Editing an antibody Fv against a putative pterin-4-alpha-carbinolamine dehydratase

The surface this antibody covers combines a stretch near the target's N-terminus, running from helix into loop, with neighbouring helices that carry acidic and basic side chains. The target is a putative pterin-4-alpha-carbinolamine dehydratase from Pseudomonadota.

Target sequence: MSEDLASQTCTPCRGGVPPLTPDEAEALLPQAPGWDLVDGATRLERRFSFANFAEALAFVDRVGQLAEEQGHHPEISFGWGHATVSWRTKKIKGLHRNDFIMAVRSGELVG

Starting Fv: VH: EVQLVESGGGLVKPGGSLKLSCAASGFTRYYFIMSWVRQTPEKRLEWVAMIDAASSRIYYPDSVKGRFTISRDNAKNTLYLQMSSLRSEDTAMYYCARSKEAAILAYWGQGTLVTVSA VL: DIQMTQSPASQSASLGESVTITCLASQTIFDNLAWYQQKPGKSPQLLIYAADFLEDGVPSRFSGSGSGTKFSFKISSLQAEDFVSYYCQQDFTYPLTFGGGTKLEIK

Folding the sequences together gives this model.
Amino acid sequence: MSEDLASQTCTPCRGGVPPLTPDEAEALLPQAPGWDLVDGATRLERRFSFANFAEALAFVDRVGQLAEEQGHHPEISFGWGHATVSWRTKKIKGLHRNDFIMAVRSGELVG
Amino acid sequence: EVQLVESGGGLVKPGGSLKLSCAASGFTRYYFIMSWVRQTPEKRLEWVAMIDAASSRIYYPDSVKGRFTISRDNAKNTLYLQMSSLRSEDTAMYYCARSKEAAILAYWGQGTLVTVSA
Amino acid sequence: DIQMTQSPASQSASLGESVTITCLASQTIFDNLAWYQQKPGKSPQLLIYAADFLEDGVPSRFSGSGSGTKFSFKISSLQAEDFVSYYCQQDFTYPLTFGGGTKLEIK
Repeated sequence: MSEDLASQTCTPCRGGVPPLTPDEAEALLPQAPGWDLVDGATRLERRFSFANFAEALAFVDRVGQLAEEQGHHPEISFGWGHATVSWRTKKIKGLHRNDFIMAVRSGELVG
Repeated sequence: EVQLVESGGGLVKPGGSLKLSCAASGFTRYYFIMSWVRQTPEKRLEWVAMIDAASSRIYYPDSVKGRFTISRDNAKNTLYLQMSSLRSEDTAMYYCARSKEAAILAYWGQGTLVTVSA
Repeated sequence: DIQMTQSPASQSASLGESVTITCLASQTIFDNLAWYQQKPGKSPQLLIYAADFLEDGVPSRFSGSGSGTKFSFKISSLQAEDFVSYYCQQDFTYPLTFGGGTKLEIK
């Protein structure tokens, strides 16, 4: 119940909070299908595919609205037929529970 | 400056219906989580509905589930609460609230009073 | 559902004193805890979010602490305008739930 990321909300992260360990991140990853742990489990990344540029741009706009709503922001690159979304928490130089919540939430925007 | 103004409160008999509105102003082009929170005559605060920016996630506590419906019209910057099958225990001041991020309710209106009495 | 148990329900104190209000969550809510002030006839006003972040414009005599299940809210050097009501709220998961409130009264 309390481990269900889909039902949790983000909260501001204070600097100095330790990032999730690789083991903690791996334990959460099954809840975020399609996402990869990269850079030594300090970042979540997923590439999305689309039919054209307009669909990729619309997806990026939806991720942007979600990020503004939640107060936690990704890095995004995109072009014709694709978008790559990256989550991490800069102030702790690694992953926070927020990053997994946002991975789940942004992954739900495709469909 | 962020302003929220509730309207639509009033006196209604048990079993009746009422629709509350909340007009929002002073915001950017982005949308945020909005909620209805009520305060009973005993001064207890009870969250009664939440809707996210896209209206894709909507939550209610069991006390109002099935009787209250939250909705929003982002083009009009307006939040609604449709209340039906009203009971005396629904008597409260109803506040519109908007998050500043996530579910952190930083902005509140002044409230609209709903009285459910025979 | 997460039950928030706030204590005390009321507290008397004098100007210049300090008071501490506590909230206990029935299960971990990490740092997802907010504190509100409510003056008579007004809506609640956010003071503290994420357990210990001070909302902009809130005087530094207000502070929050805690994580997990036990949280504290402290007012140092009480001023006349502080003798009003205070509420905690968890914003970790739905349904969002409030503590029962604390009314602070001047001696």

All structures and binding effects here are model predictions, and experiments could disagree. HC and LC mark the binder's heavy and light chains, each numbered sequentially, and residues without a chain label belong to the target. Each design is built on and compared with the incumbent, the best so far.

Design 1. With LC A50P and LC T93E, predicted binding is much weaker. In the incumbent, LC A50 in CDR-L2 rests against P12, and LC T93 in CDR-L3 hydrogen-bonds to the S7 backbone. The edited complex has no reliable model, so there are no new contacts to read. Proline could distort its loop, but the glutamate may also be responsible.

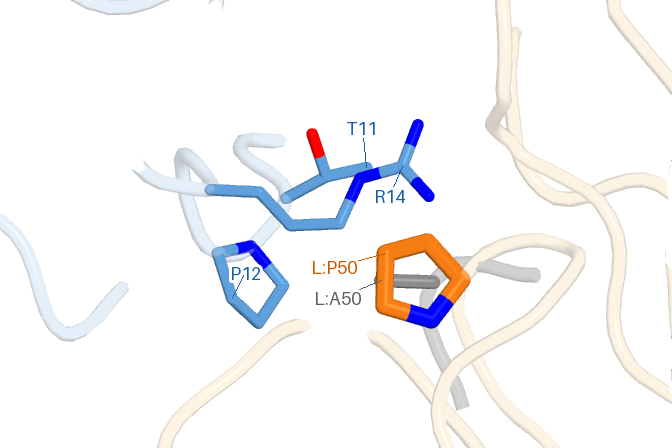
LC A50P near T11, P12 and R14, with the old side chain gray, the new one orange and target residues blue. Throughout, dashed lines are the polar contacts of just the one model drawn; some don't hold up in repeat predictions, and the text doesn't count them.

Design 2. HC E101F and LC N32Q make predicted binding stronger. The CDR-H3 glutamate only grazes P12 and the E69 to G71 stretch, whereas phenylalanine lies against P12 and G71. Replacing an acid near E69 with a ring that can cover proline plausibly helps. LC Q32 keeps the asparagine's hydrogen bonds to T9 and R97 and its contact with T11. Neither edit is tested alone, and both enter the new incumbent.

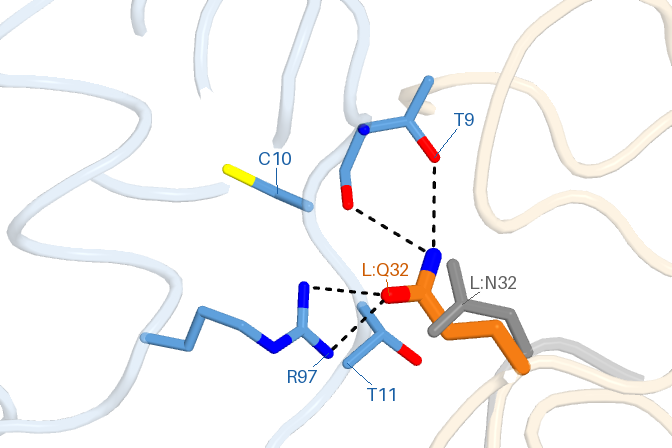
LC N32Q with T9, C10, T11 and R97.

Design 3. HC I104L plus LC Y49L leaves predicted binding about the same. HC L104 meets P12 more fully than the isoleucine does, and framework residue LC L49 keeps the tyrosine's contact with it. This edge of the proline seems to accept different hydrophobic shapes. The incumbent stays.

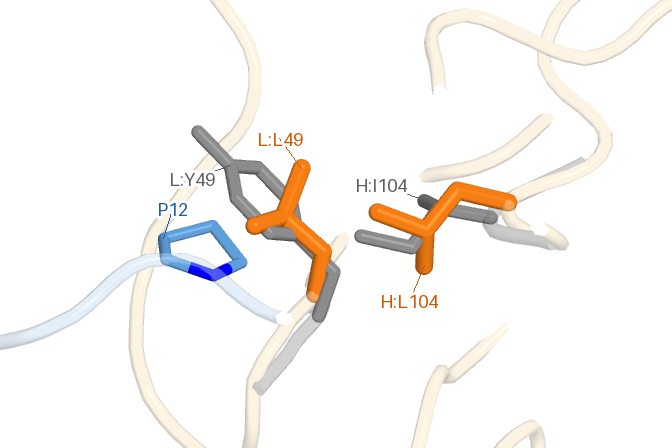
LC Y49L and HC I104L around P12.

Design 4. For LC F30S with LC A50L, predicted binding is far weaker. Serine gives up the CDR-L1 ring's contact with R97. LC L50 still touches P12 and bonds to R14 through its backbone, but LC Y49 loses P12 and LC Q32 loses its bond to the T9 backbone. The larger leucine may be displacing its neighbours, on top of the lost aromatic contact.

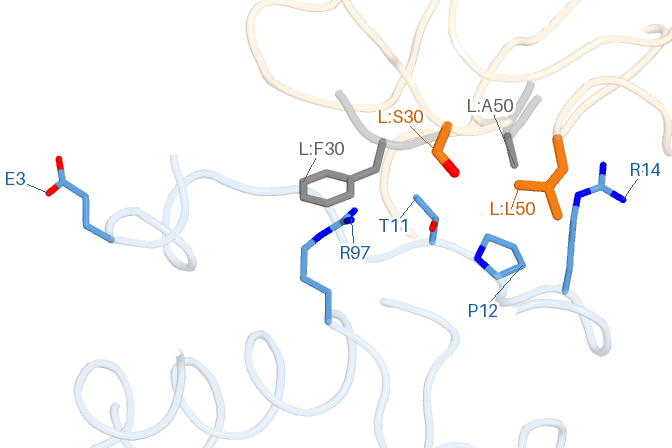
LC A50L and LC F30S with E3, T11, P12, R14 and R97.

Design 5. Combining HC A102L and LC Y94D makes predicted binding much weaker. HC A102 sits against C10 and Q70 and forms a backbone-to-backbone hydrogen bond with E69, while LC Y94 lies on T9. No dependable placement emerges for the variant. Leucine may be too large for that close approach, and aspartate cannot supply the tyrosine's broad surface.

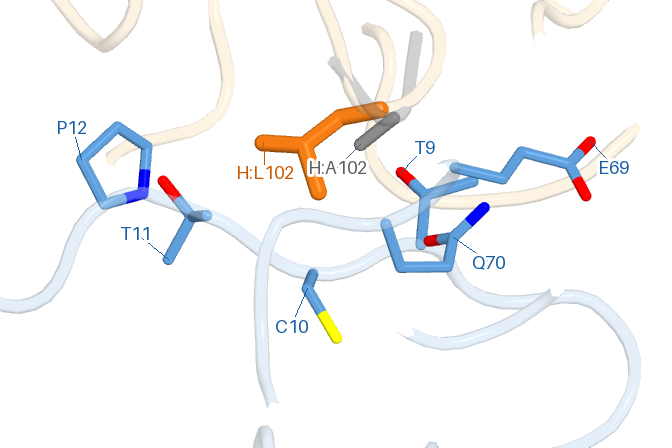
HC A102L among T9 to P12, E69 and Q70.

Design 6. After HC D52N, LC D31N and LC T93S, predicted binding is essentially unchanged. HC N52 removes a negative charge near E69. LC N31 trades a salt bridge with R14 for hydrogen bonds to T11 and the P12 backbone, while LC S93 loses the threonine's bonds to S7. Gains and losses may cancel, and none of the edits is kept.

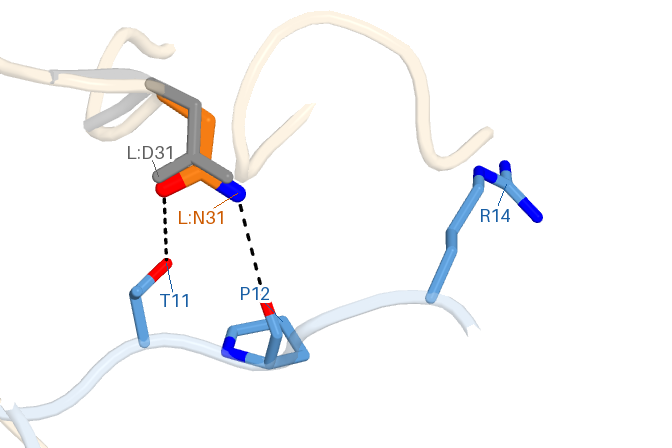
LC D31N beside T11, P12 and R14.

Design 7. HC D52Q and HC A102Y give far weaker predicted binding. Glutamine would remove the like-charge pairing with E69, but the complex cannot be modelled with confidence. Since a neutral amide at HC 52 is tolerated in design 6, the likelier problem is tyrosine crowding the alanine's spot by C10 and Q70.

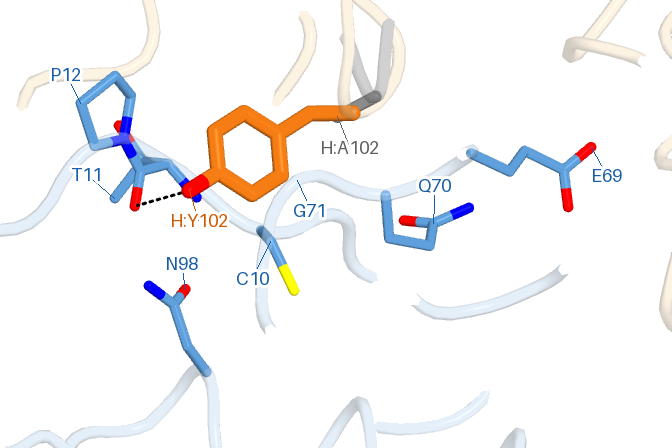
HC A102Y with C10 to P12, E69 to G71 and N98.

Design 8. With HC R29D and LC F92H, predicted binding holds about level. HC R29 only brushes E68, and aspartate makes no lasting contact. LC H92 loses the phenylalanine's contact with R97 but retains Q8 and the backbone pairing with T9, which may matter more than the ring's identity. The incumbent is unchanged.

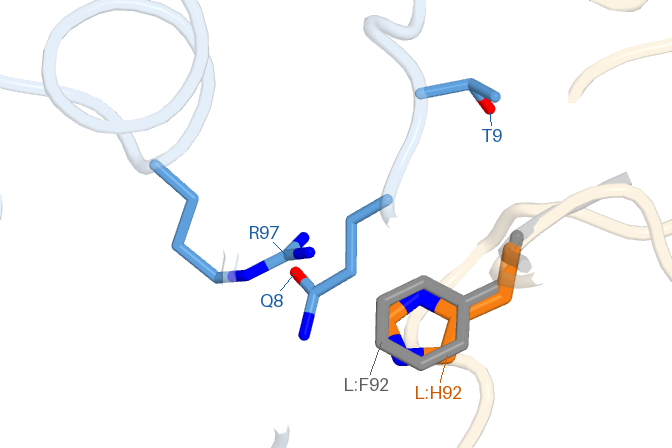
LC F92H next to Q8, T9 and R97.

Design 9. The pair HC A102Q and LC Q32Y leaves predicted binding much weaker, with no trustworthy model of the complex. Tyrosine replaces an amide that bonds to T9 and R97, which could be costly by itself. Still, aliphatic, aromatic and polar replacements for HC A102 now share an outcome, suggesting a size limit, although each comes with another edit.

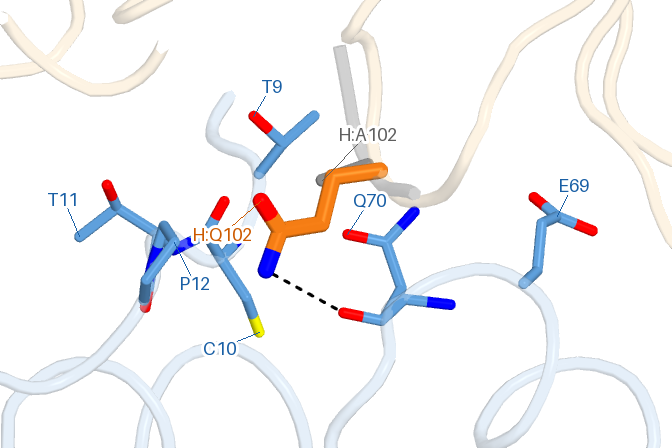
HC A102Q among T9 to P12, E69 and Q70.

Design 10. LC T28D, LC F30L and LC F53E yield weaker predicted binding. LC D28 largely lets go of M1, and LC L30 contacts M1 instead of R97. LC Q32 and LC F92 lose R97 too. LC E53 gives up the ring's contact with P12 and scarcely reaches R14, despite its opposite charge. Flat aromatic faces appear to suit these arginines better.

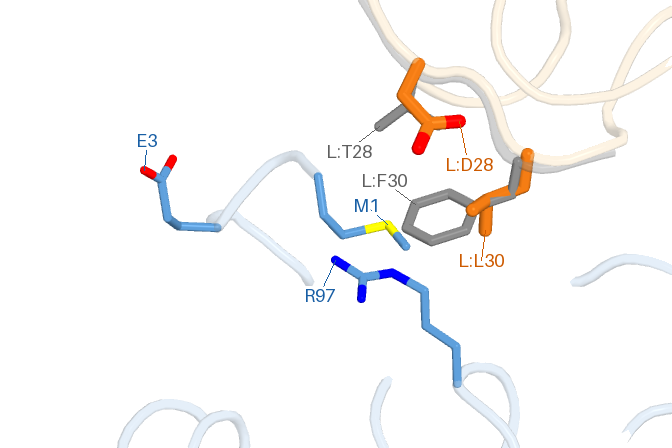
LC F30L and LC T28D with M1, E3 and R97.

Design 11. With HC I33E and LC T93S, predicted binding is stronger. In CDR-H1, isoleucine simply lies against E69. Glutamate keeps that contact and adds a hydrogen bond to Q70 and a salt bridge with R105, apparently outweighing repulsion from E69. LC S93 exchanges the bonds to S7 for contact with Q8. The glutamate is the more plausible contributor, though it is not isolated. This design becomes the incumbent.

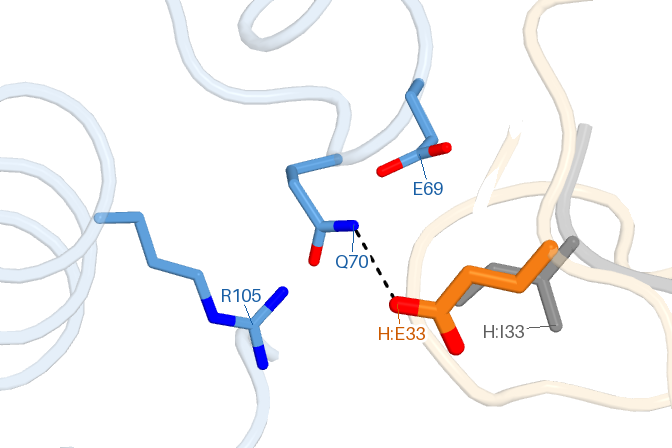
HC I33E with E69, Q70 and R105.

Design 12. HC R57K together with LC Q32N makes predicted binding weaker. In CDR-H2, lysine preserves the salt bridge with E108 and the contact with R105, but loses arginine's hydrogen bond to the A6 backbone. The shorter LC N32 still bonds to T9, yet no longer to R97 or the C10 backbone. Both conservative swaps shed hydrogen bonds, and either could explain the decline.

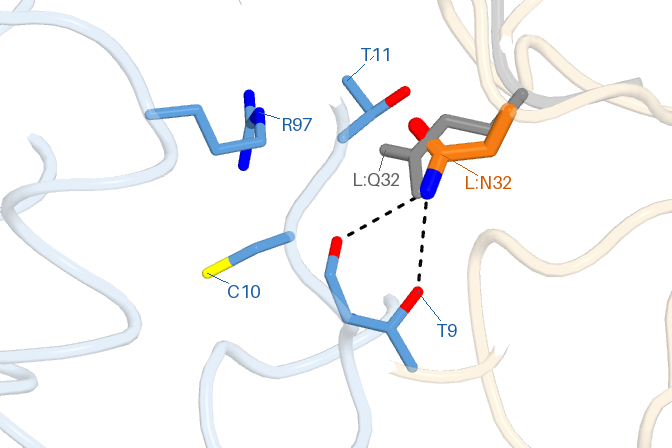
LC Q32N with T9, C10, T11 and R97.

Design 13. For HC Y31R and HC A53S, predicted binding shows no clear change. Arginine replaces the tyrosine's contacts with Q65, E68 and E69 with a backbone bond to Q65, forming no salt bridge, while HC Y30 takes up contact with Q65 and E68. HC S53 adds a side-chain hydrogen bond to E69. This looks like a reshuffling of contacts, and the incumbent stands.

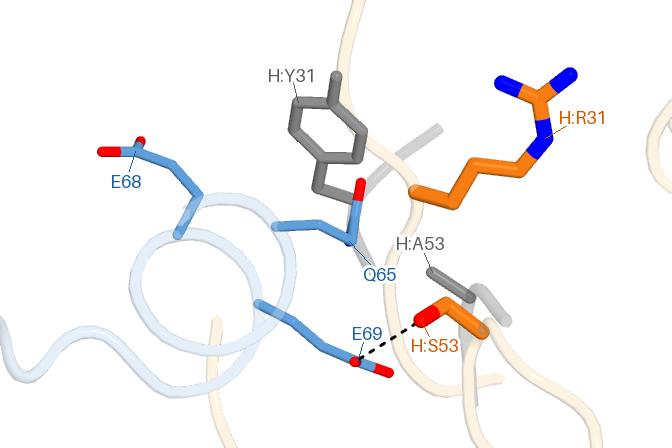
HC Y31R and HC A53S facing Q65, E68 and E69.

Design 14. HC F32M, HC D52N and LC D31N bring stronger predicted binding. Flexible methionine settles against E68 and E69, where phenylalanine only skims E69. LC N31 again swaps the R14 salt bridge for a bond to the P12 backbone, keeping T11. HC N52 removes an acid near E69, perhaps more useful now that HC E33 is there too. Both asparagines appear in the neutral design 6, so methionine or the changed background may make the difference. All three edits carry forward.

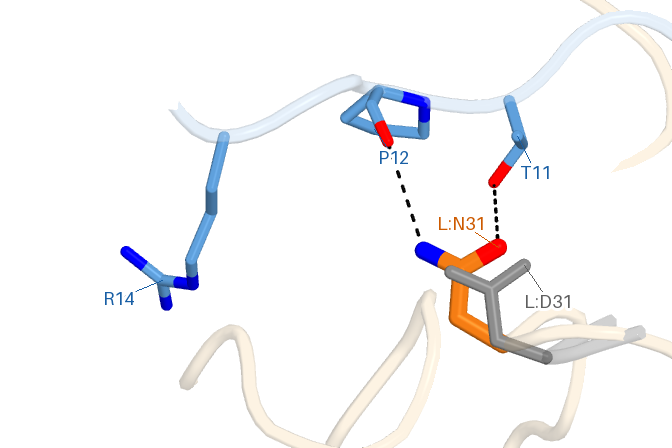
LC D31N beside T11, P12 and R14.

Design 15. With HC R57H, LC A50T and LC D52E, predicted binding is weaker. Histidine keeps the A6 backbone bond and hydrogen-bonds to R105 and E108, but the E108 salt bridge goes. LC T50 still touches P12, while LC E52 loses the aspartate's salt bridge with R14. HC F101 also slips off Q70 and G71. New contacts with S7 seem insufficient to make up for these losses.

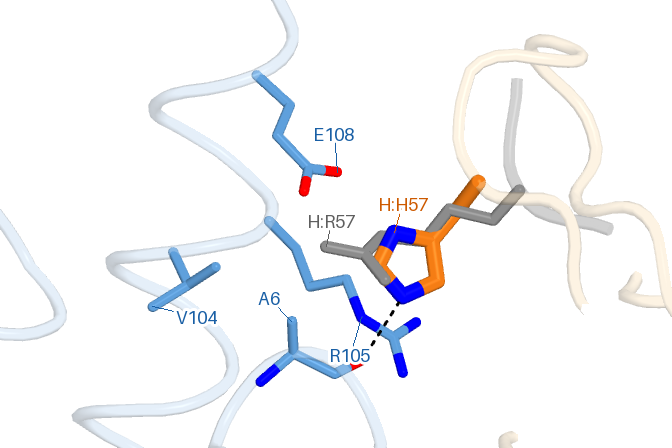
HC R57H with A6, V104, R105 and E108.

Design 14 is the best overall, with a confidently modelled interface and much stronger predicted binding than the start. It carries HC F32M, I33E, D52N and E101F, plus LC D31N, N32Q and T93S.

Final Fv: VH: EVQLVESGGGLVKPGGSLKLSCAASGFTRYYMEMSWVRQTPEKRLEWVAMINAASSRIYYPDSVKGRFTISRDNAKNTLYLQMSSLRSEDTAMYYCARSKFAAILAYWGQGTLVTVSA VL: DIQMTQSPASQSASLGESVTITCLASQTIFNQLAWYQQKPGKSPQLLIYAADFLEDGVPSRFSGSGSGTKFSFKISSLQAEDFVSYYCQQDFSYPLTFGGGTKLEIK

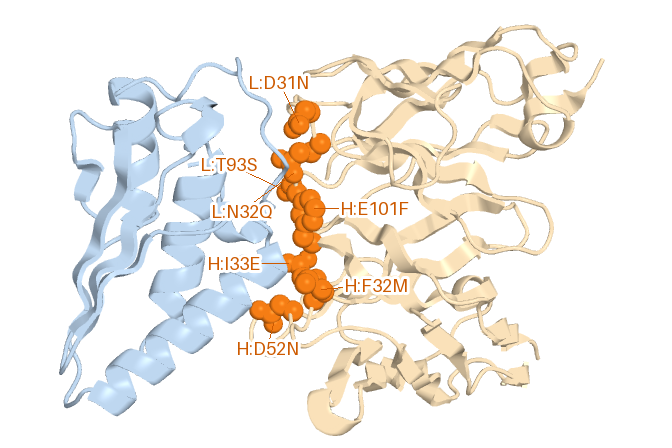
The final complex, with the target pale blue, the binder pale orange and side chains that differ from the start as orange spheres.

So what does this target want? Along the S7 to R14 stretch, the predictions favor hydrogen bonding from LC N31, LC Q32 and the CDR-L3 backbone, with hydrophobic cover for P12 from HC F101, HC 104, LC 49 and LC F53. They favor an aromatic LC F30 against R97 and the short acid LC D52 opposite R14.

On the helices, they favor HC R57 linking A6 and E108, HC M32 against E68 and E69, and a neutral amide at HC 52. HC E33 bonds to Q70, though its R105 salt bridge is not evident in the final model.

The predictions argue against replacing the alanines at HC 102 and LC 50 with anything bulkier, removing the LC F30 ring, or shortening HC R57. Because every design combines edits, these preferences for single positions remain inferences.